# Fitting a nanobody to a yippee-like protein

Our target is a yippee-like protein from flowering plants.

Here is its sequence: MAEVVGPRIYSCYNCRNHVCLHDDIISKAFQGRHGRAFLFSHAMNIVVGPKEDRQLMTGLHTVADIYCGDCREVLGWKYERAYEETQKYKEGKFIFEKSKITKENW

And here is our starting nanobody: QVKLEESGGGLVQAGGSLRLSCAASGRTFSINTMGWFRQTPGKERELVAAIEVLSGETHYADSVKGRFTISRDNAKSTVYLQMNSLKPEDTAVYYCAAEVSPNEPYYWGPGTQVTVSS

Predicted starting complex, target first:
């Protein structure tokens, strides 16, 4: 039996708003305040908060929290800018904390 | 909370070696990066070496490349700094630090003195 497979969607853990896709994961090698975190190339239905410069151990970055567009829960952060060349792969990319998202019907 | 505790500091002659250890306890599952900073009187703390916990990627200050090696235990709760070919300029208090996320301050250990005599 053939089944049409749509995109694998993650939703906000709190309100089920669709926020990112499994196929957009760039790296699973991150951690956040609440455990495992994944780096995504794209995000949807989110609000980007105030930008702040942060001196991380990997160099200076500009980051912003990201919030669910519907319920305003903090879901992770966005790397707005990364000043070290080895870190440029993060620019414009989104971290979602695994505990803040859930699989939507897959 | 994350608690860090360093060990392994001391007095060593130039050209010698020391190995620092930093044991992490508490909410260690949330640590993204661990590293070593050092500080001499009157100056700000400077990064010496860092290791990303899940990827294992390492970062070094130019002044220690080729001489120092950061590594972590398989259990992921302890990091080490192997310091070889020590110079008097490496004399400092060495602090272990942990970074959880960009929106939190670093967690710091109390520091351990390293003194390199000529």
């Amino acid at each position: 039996m053939a089944e049409v497979v749509g995109p694998r969607i993650y939703s906000c853990y709190n309100c089920r708003n669709h926020v990112c896709l499994h196929d957009d994961i760039i790296s699973k090698a991150f951690q956040g305040r609440h455990g495992r975190a994944f780096l995504f190339s794209h995000a949807m239905n989110i609000v980007v908060g105030p930008k702040e410069d942060r001196q991380l151990m990997t160099g200076l970055h500009t980051v912003a929290d990201i919030y669910c567009g519907d319920c305003r829960e903090v879901l992770g952060w966005k790397y707005e800018r990364a000043y070290e060349e080895t870190q440029k792969y993060k620019e414009g990319k989104f971290i979602f904390e695994k505990s803040k998202i859930t699989k939507e019907n897959w | 909370q994350v608690k860090l505790e360093e060990s392994g500091g001391g007095l060593v002659q130039a050209g010698g070696s020391l190995r620092l250890s930093c044991a992490a306890s508490g909410r260690t599952f949330s640590i993204n990066t661990m590293g070593w900073f050092r500080q001499t009187p009157g100056k700000e703390r400077e990064l010496v070496a860092a290791i990303e916990v899940l990827s294992g990627e390492t970062h070094y200050a130019d002044s220690v490349k080729g001489r120092f090696t950061i590594s972590r235990d398989n259990a992921k709760s302890t990091v080490y700094l192997q310091m070889n070919s020590l110079k008097p300029e490496d004399t400092a208090v060495y602090y272990c630090a942990a970074e959880v996320s960009p929106n939190e301050p670093y967690y710091w250990g109390p520091g351990t003195q390293v003194t390199v005599s000529s």

The site combines a target loop, K28 to R36, with the stretch from R54 to T58 and nearby V63, D65, W77 and Q87. The binder's CDR1 lies along that loop, CDR3 reaches the strands, and several binder side chains surround target M57. Numbering is sequential along each chain and follows no antibody scheme. Every structure and binding effect here is computed rather than measured.

## 1. V53S

We begin in CDR2, where V53S is predicted to make binding weaker. The valine only grazes target Q31, and the mutant has no reliable placement, so contacts don't explain the loss. We keep the parent.

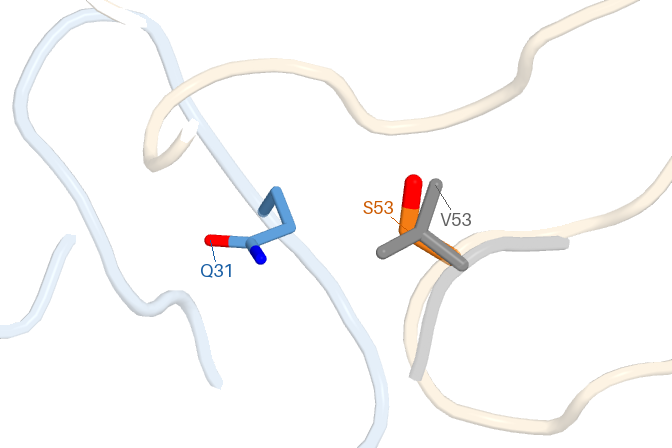
V53S beside target Q31, with the old side chain gray, the new one orange and the target blue. Each close-up shows one of several predicted models, with close polar atoms joined by dashes; the text goes by what most predictions agree on, which may be fewer bonds.

## 2. Y106T

Adding Y106T should make binding about the same. This CDR3 tyrosine rests against target L56 and M57 and hydrogen-bonds to the backbone of Q55 and M57. Threonine holds no lasting contact, but binder E99 now leans on M57, perhaps compensating. The parent stays.

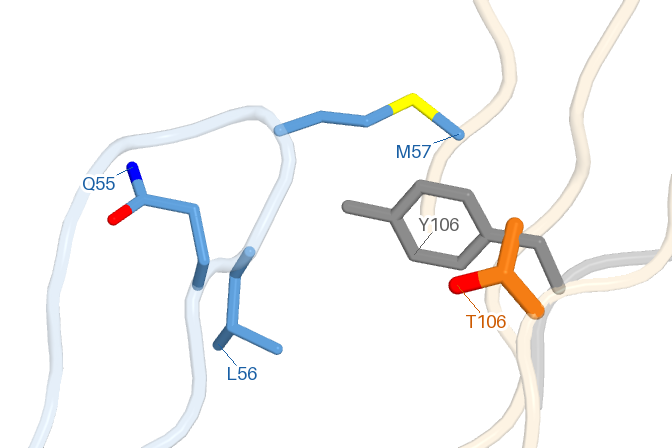
Y106T with target Q55, L56 and M57.

## 3. I31L

Swapping in I31L is expected to leave us with a weaker binder. Both versions of this CDR1 residue bond to target Q31 through their own backbone, so the contacts offer no explanation. We keep isoleucine.

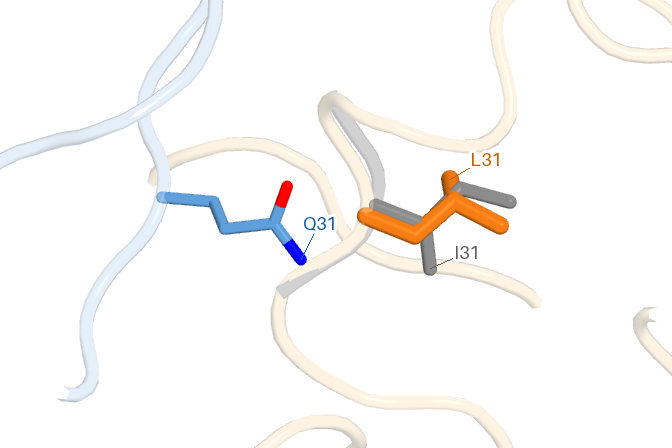
I31L beside target Q31.

## 4. M34I/L54Q/E99L

Relative to the parent, M34I/L54Q/E99L seems to strongly disfavor the modelled complex. In the parent, L54 lies across target A29, F30 and Q31, E99 touches target L56 and bonds to M57's backbone, and M34 just brushes that methionine. The mutant cannot be placed reliably. Leucine cannot replace a glutamate's side-chain hydrogen bond, but any of the three mutations could be responsible.

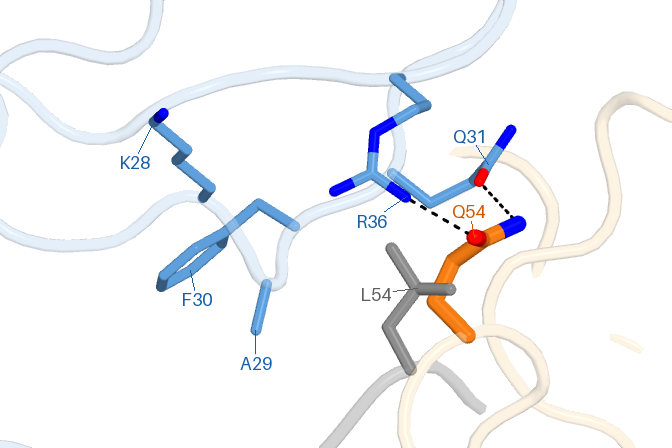
L54Q with target K28 to Q31 and R36.

## 5. F29Y/N103S/E104D

F29Y/N103S/E104D makes predicted binding much stronger. Notice how little the contacts change. In CDR1, Y29 sits against target H34 and G35, as phenylalanine does. In CDR3, S103 keeps the hydrogen bond to target D65, and D104 keeps the salt bridge to target R33, though without glutamate's packing. Shorter side chains may hold these partners while giving up less freedom, but we cannot separate the three effects. This mutant becomes the parent.

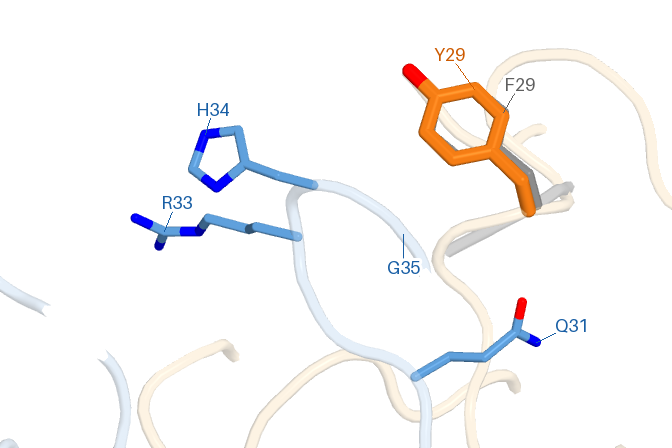
F29Y with target Q31, R33, H34 and G35.

## 6. L54T

Adding L54T should make binding far weaker in the model. Leucine covers target A29, F30 and Q31, whereas threonine rests only on A29 and hydrogen-bonds to Q31. Binder I31 loses its backbone bond to Q31, although binder N32 and S103 gain contacts. This patch seems to value nonpolar coverage over a new polar bond, and leucine stays.

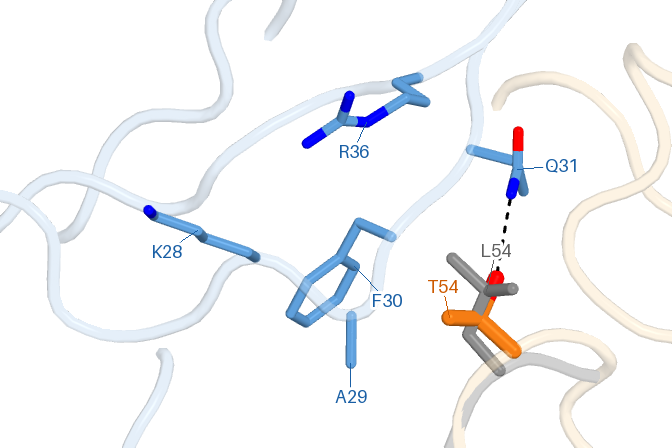
L54T with target K28 to Q31 and R36.

## 7. R27Y/E52A/P102R

Swapping in R27Y/E52A/P102R is predicted to leave a far weaker binder, with no dependable binding geometry. In the parent, R27 bonds to the backbone of target R33, and E52 touches target T58. Binder P102 nestles against target L56, V63 and W77 while its backbone bonds to target R54. A long, charged arginine probably suits that hydrophobic patch poorly, though it isn't tested alone.

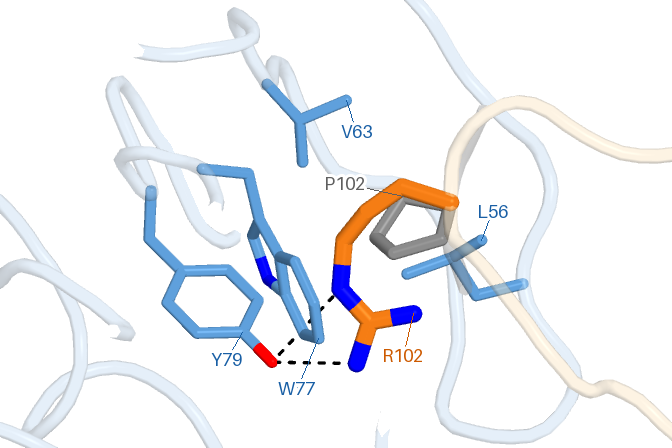
P102R with target L56, V63, W77 and Y79.

## 8. E52A/P102S/Y106F

Compared with the parent, E52A/P102S/Y106F is computed to strongly disfavor complex formation. No convincing arrangement emerges. The mutations shorten the side chain against target T58, put a small polar residue at the W77 patch, and remove the hydroxyl near target Q55 and M57. This mutant alone cannot tell us which matters.

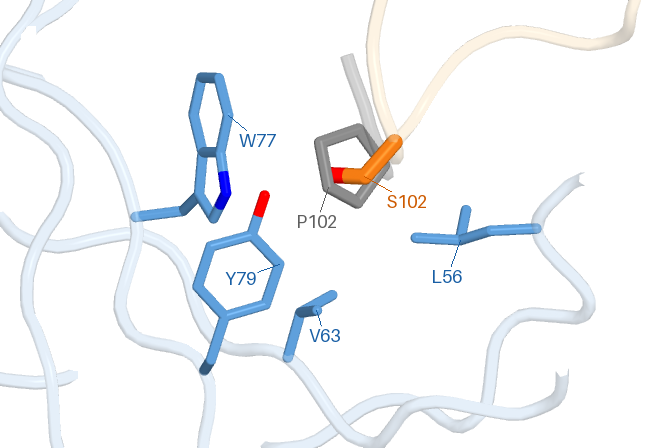
P102S with target L56, V63, W77 and Y79.

## 9. P102E

P102E makes predicted binding far weaker, and again the complex is uncertain. Here the proline changes alone. Its ring offers a compact nonpolar surface to target L56, V63 and W77, and probably stiffens CDR3. Glutamate gives up both properties, as do arginine and serine. We keep proline.

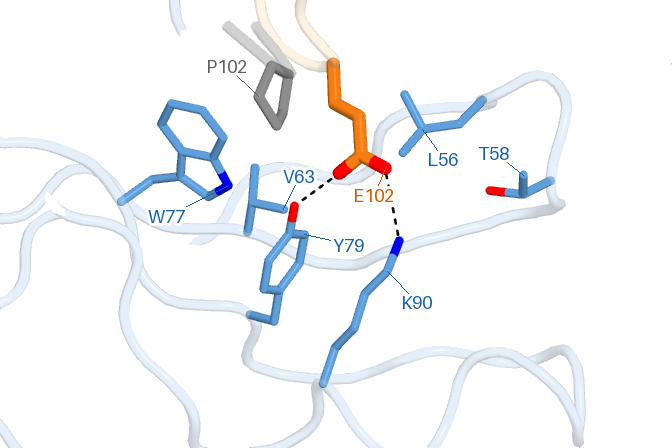
P102E with target L56, V63, W77 and their neighbors.

## 10. S103R

Adding S103R is expected to make binding weaker. Arginine trades serine's hydrogen bond to target D65 for packing and a salt bridge, and the binder's backbone at 103 and 104 now bonds to target R54. These gains don't explain the result. Perhaps ordering and desolvating arginine costs more than they return. Serine stays.

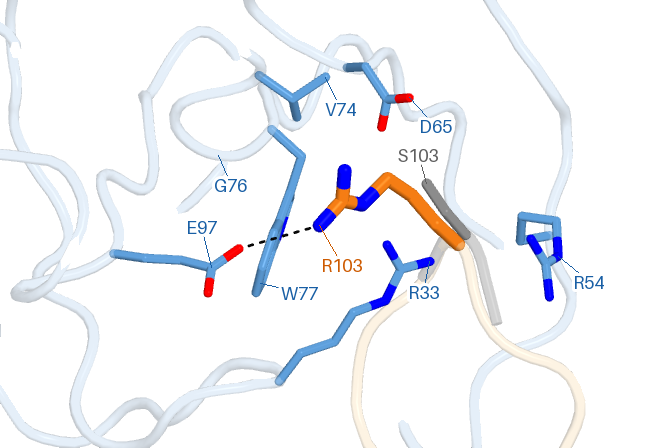
S103R with target R33, R54, D65 and their neighbors.

## 11. Y106F

Swapping in Y106F is predicted to give a stronger binder. Without the hydroxyl, the bonds to the backbone of target Q55 and M57 disappear, but the ring now lies against L56 as well as M57. Elsewhere, binder Y29 loses contact with target G35, and binder L47 with target M57. Together with the neutral threonine mutant, this suggests that tyrosine's hydrogen bonds are dispensable. It also points to E52A or P102S as the trouble in mutant 8. This is our new parent.

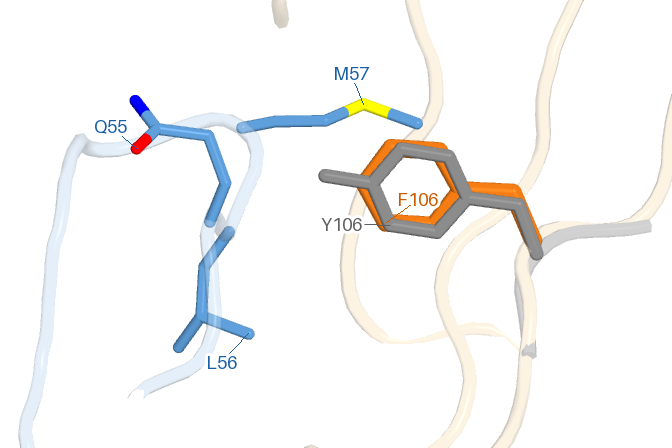
Y106F with target Q55, L56 and M57.

## 12. I31L/N32Y/S103V

Relative to that parent, I31L/N32Y/S103V seems to strongly disfavor the predicted complex. Binder positions 31 and 32 both lose their hydrogen bonds to target Q31, though the tyrosine settles against target F30 and Q31. V103 touches target V63 but loses the bond to D65, and binder S30 leaves target R33. Trading polar anchors for packing may be the cost, and I31L is already unfavorable alone.

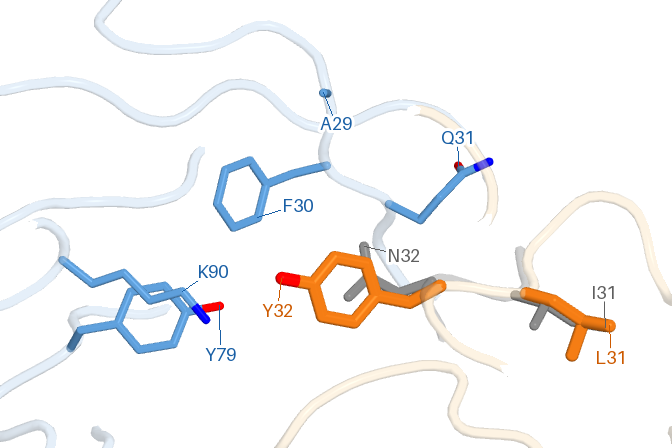
N32Y and I31L with target A29, F30, Q31, Y79 and K90.

## 13. G35P/S103P/F106I

G35P/S103P/F106I makes computed binding far weaker, leaving no trustworthy placement. Binder G35 is only just in reach of target M57, and proline there may distort the nanobody's backbone. P103 lacks a hydroxyl for target D65, and I106 removes the ring from target L56 and M57. Any of these could contribute.

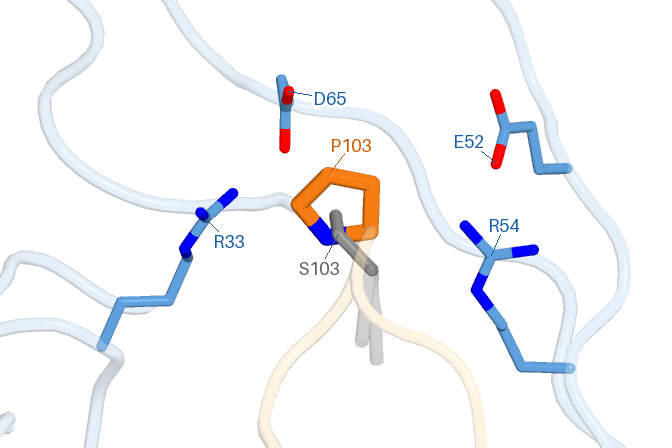
S103P with target R33, E52, R54 and D65.

## 14. S30D/E52S/A97M

Adding S30D/E52S/A97M should make binding far weaker, by prediction. In the parent, S30 rests on target R33, E52 skims target T58 and Q87, and A97 skims target M57. Aspartate near arginine sounds attractive, yet no reliable complex results, and these modest contacts don't tell us why.

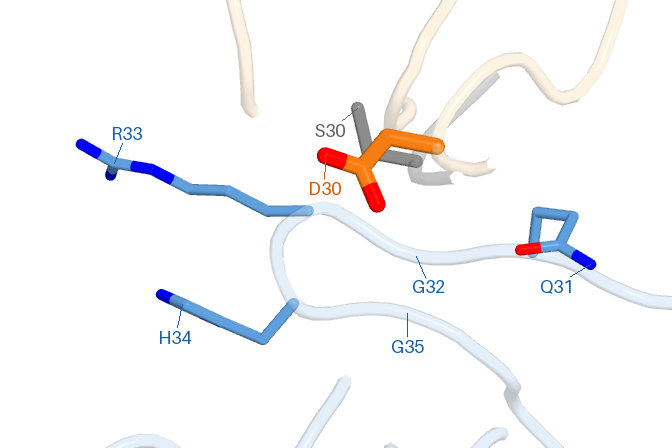
S30D with target Q31 to G35.

## 15. H59T/E99H/S103W

Swapping in H59T/E99H/S103W is expected to leave a much weaker binder. T59 hardly reaches target T58, where histidine sits snugly. H99 still touches target L56 but loses the bond to M57's backbone. W103 spreads over target R33, E52, R54 and V63 to D65, without serine's hydrogen bond. Binder S30, I31 and V100 also lose contacts with the target loop, so the added bulk may shift the interface.

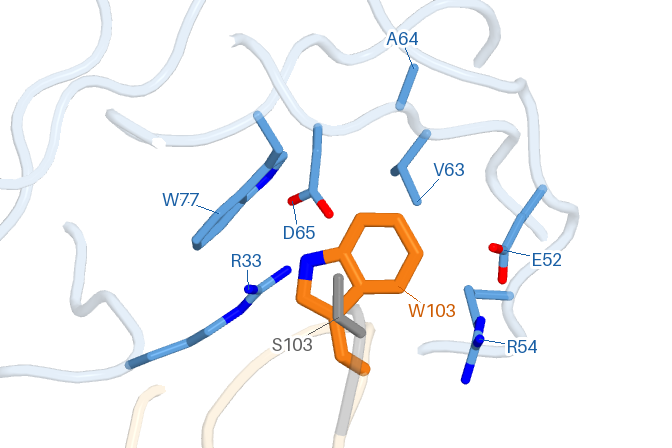
S103W with target R33, E52, R54, V63 to D65 and W77.

## 16. A97Q/S103T/D104W

Against the parent, A97Q/S103T/D104W appears to disfavor the modelled complex. Q97 presses on target M57, and T103 keeps the bond to target D65 while adding packing. W104 lies on target R33 and bonds through its backbone to target R54, but the salt bridge is gone. Binder F106 also loses target M57, although binder L47 and E99 gain it. The missing charge pair may outweigh the new contacts, but it isn't isolated. We keep the parent.

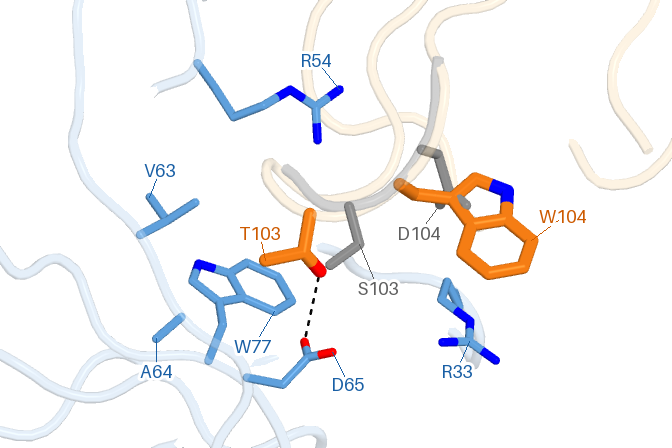
S103T and D104W with target R33, R54, V63 to D65 and W77.

## What this target asks of a binder

Our best design is mutant 11, carrying F29Y/N103S/E104D/Y106F, and it is predicted to bind far better than the start.

Here is its sequence: QVKLEESGGGLVQAGGSLRLSCAASGRTYSINTMGWFRQTPGKERELVAAIEVLSGETHYADSVKGRFTISRDNAKSTVYLQMNSLKPEDTAVYYCAAEVSPSDPFYWGPGTQVTVSS

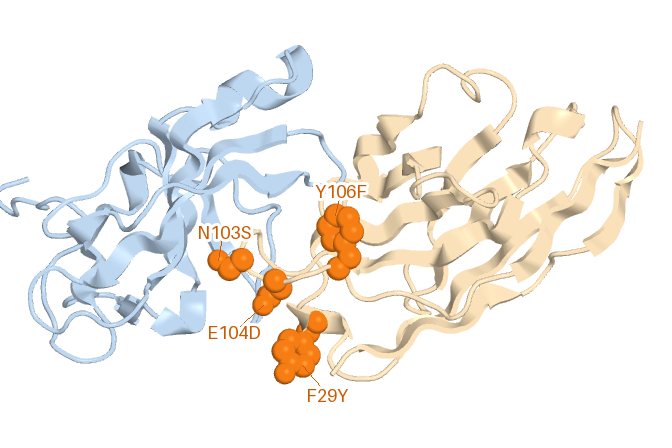
The final complex, with the target pale blue, the binder pale orange and the mutated side chains as orange spheres.

The predictions favor nonpolar side chains at three binder positions: leucine at 54 across target A29 to Q31, proline at 102 against target L56, V63 and W77, and phenylalanine at 106 over target L56 and M57. Binder T33, F37 and A50 help enclose that methionine, and binder E99 bonds to its backbone.

They also favor short polar partners: serine at 103 for target D65 and aspartate at 104 for target R33, although these share their credit with binder Y29. In CDR1, the best design retains hydrogen bonds from I31 and N32 to target Q31.

What fares poorly is polarity at binder positions 53, 54 and 102, leucine at 31, and large side chains at 103. On this surface, extra contacts alone do not mean stronger predicted binding.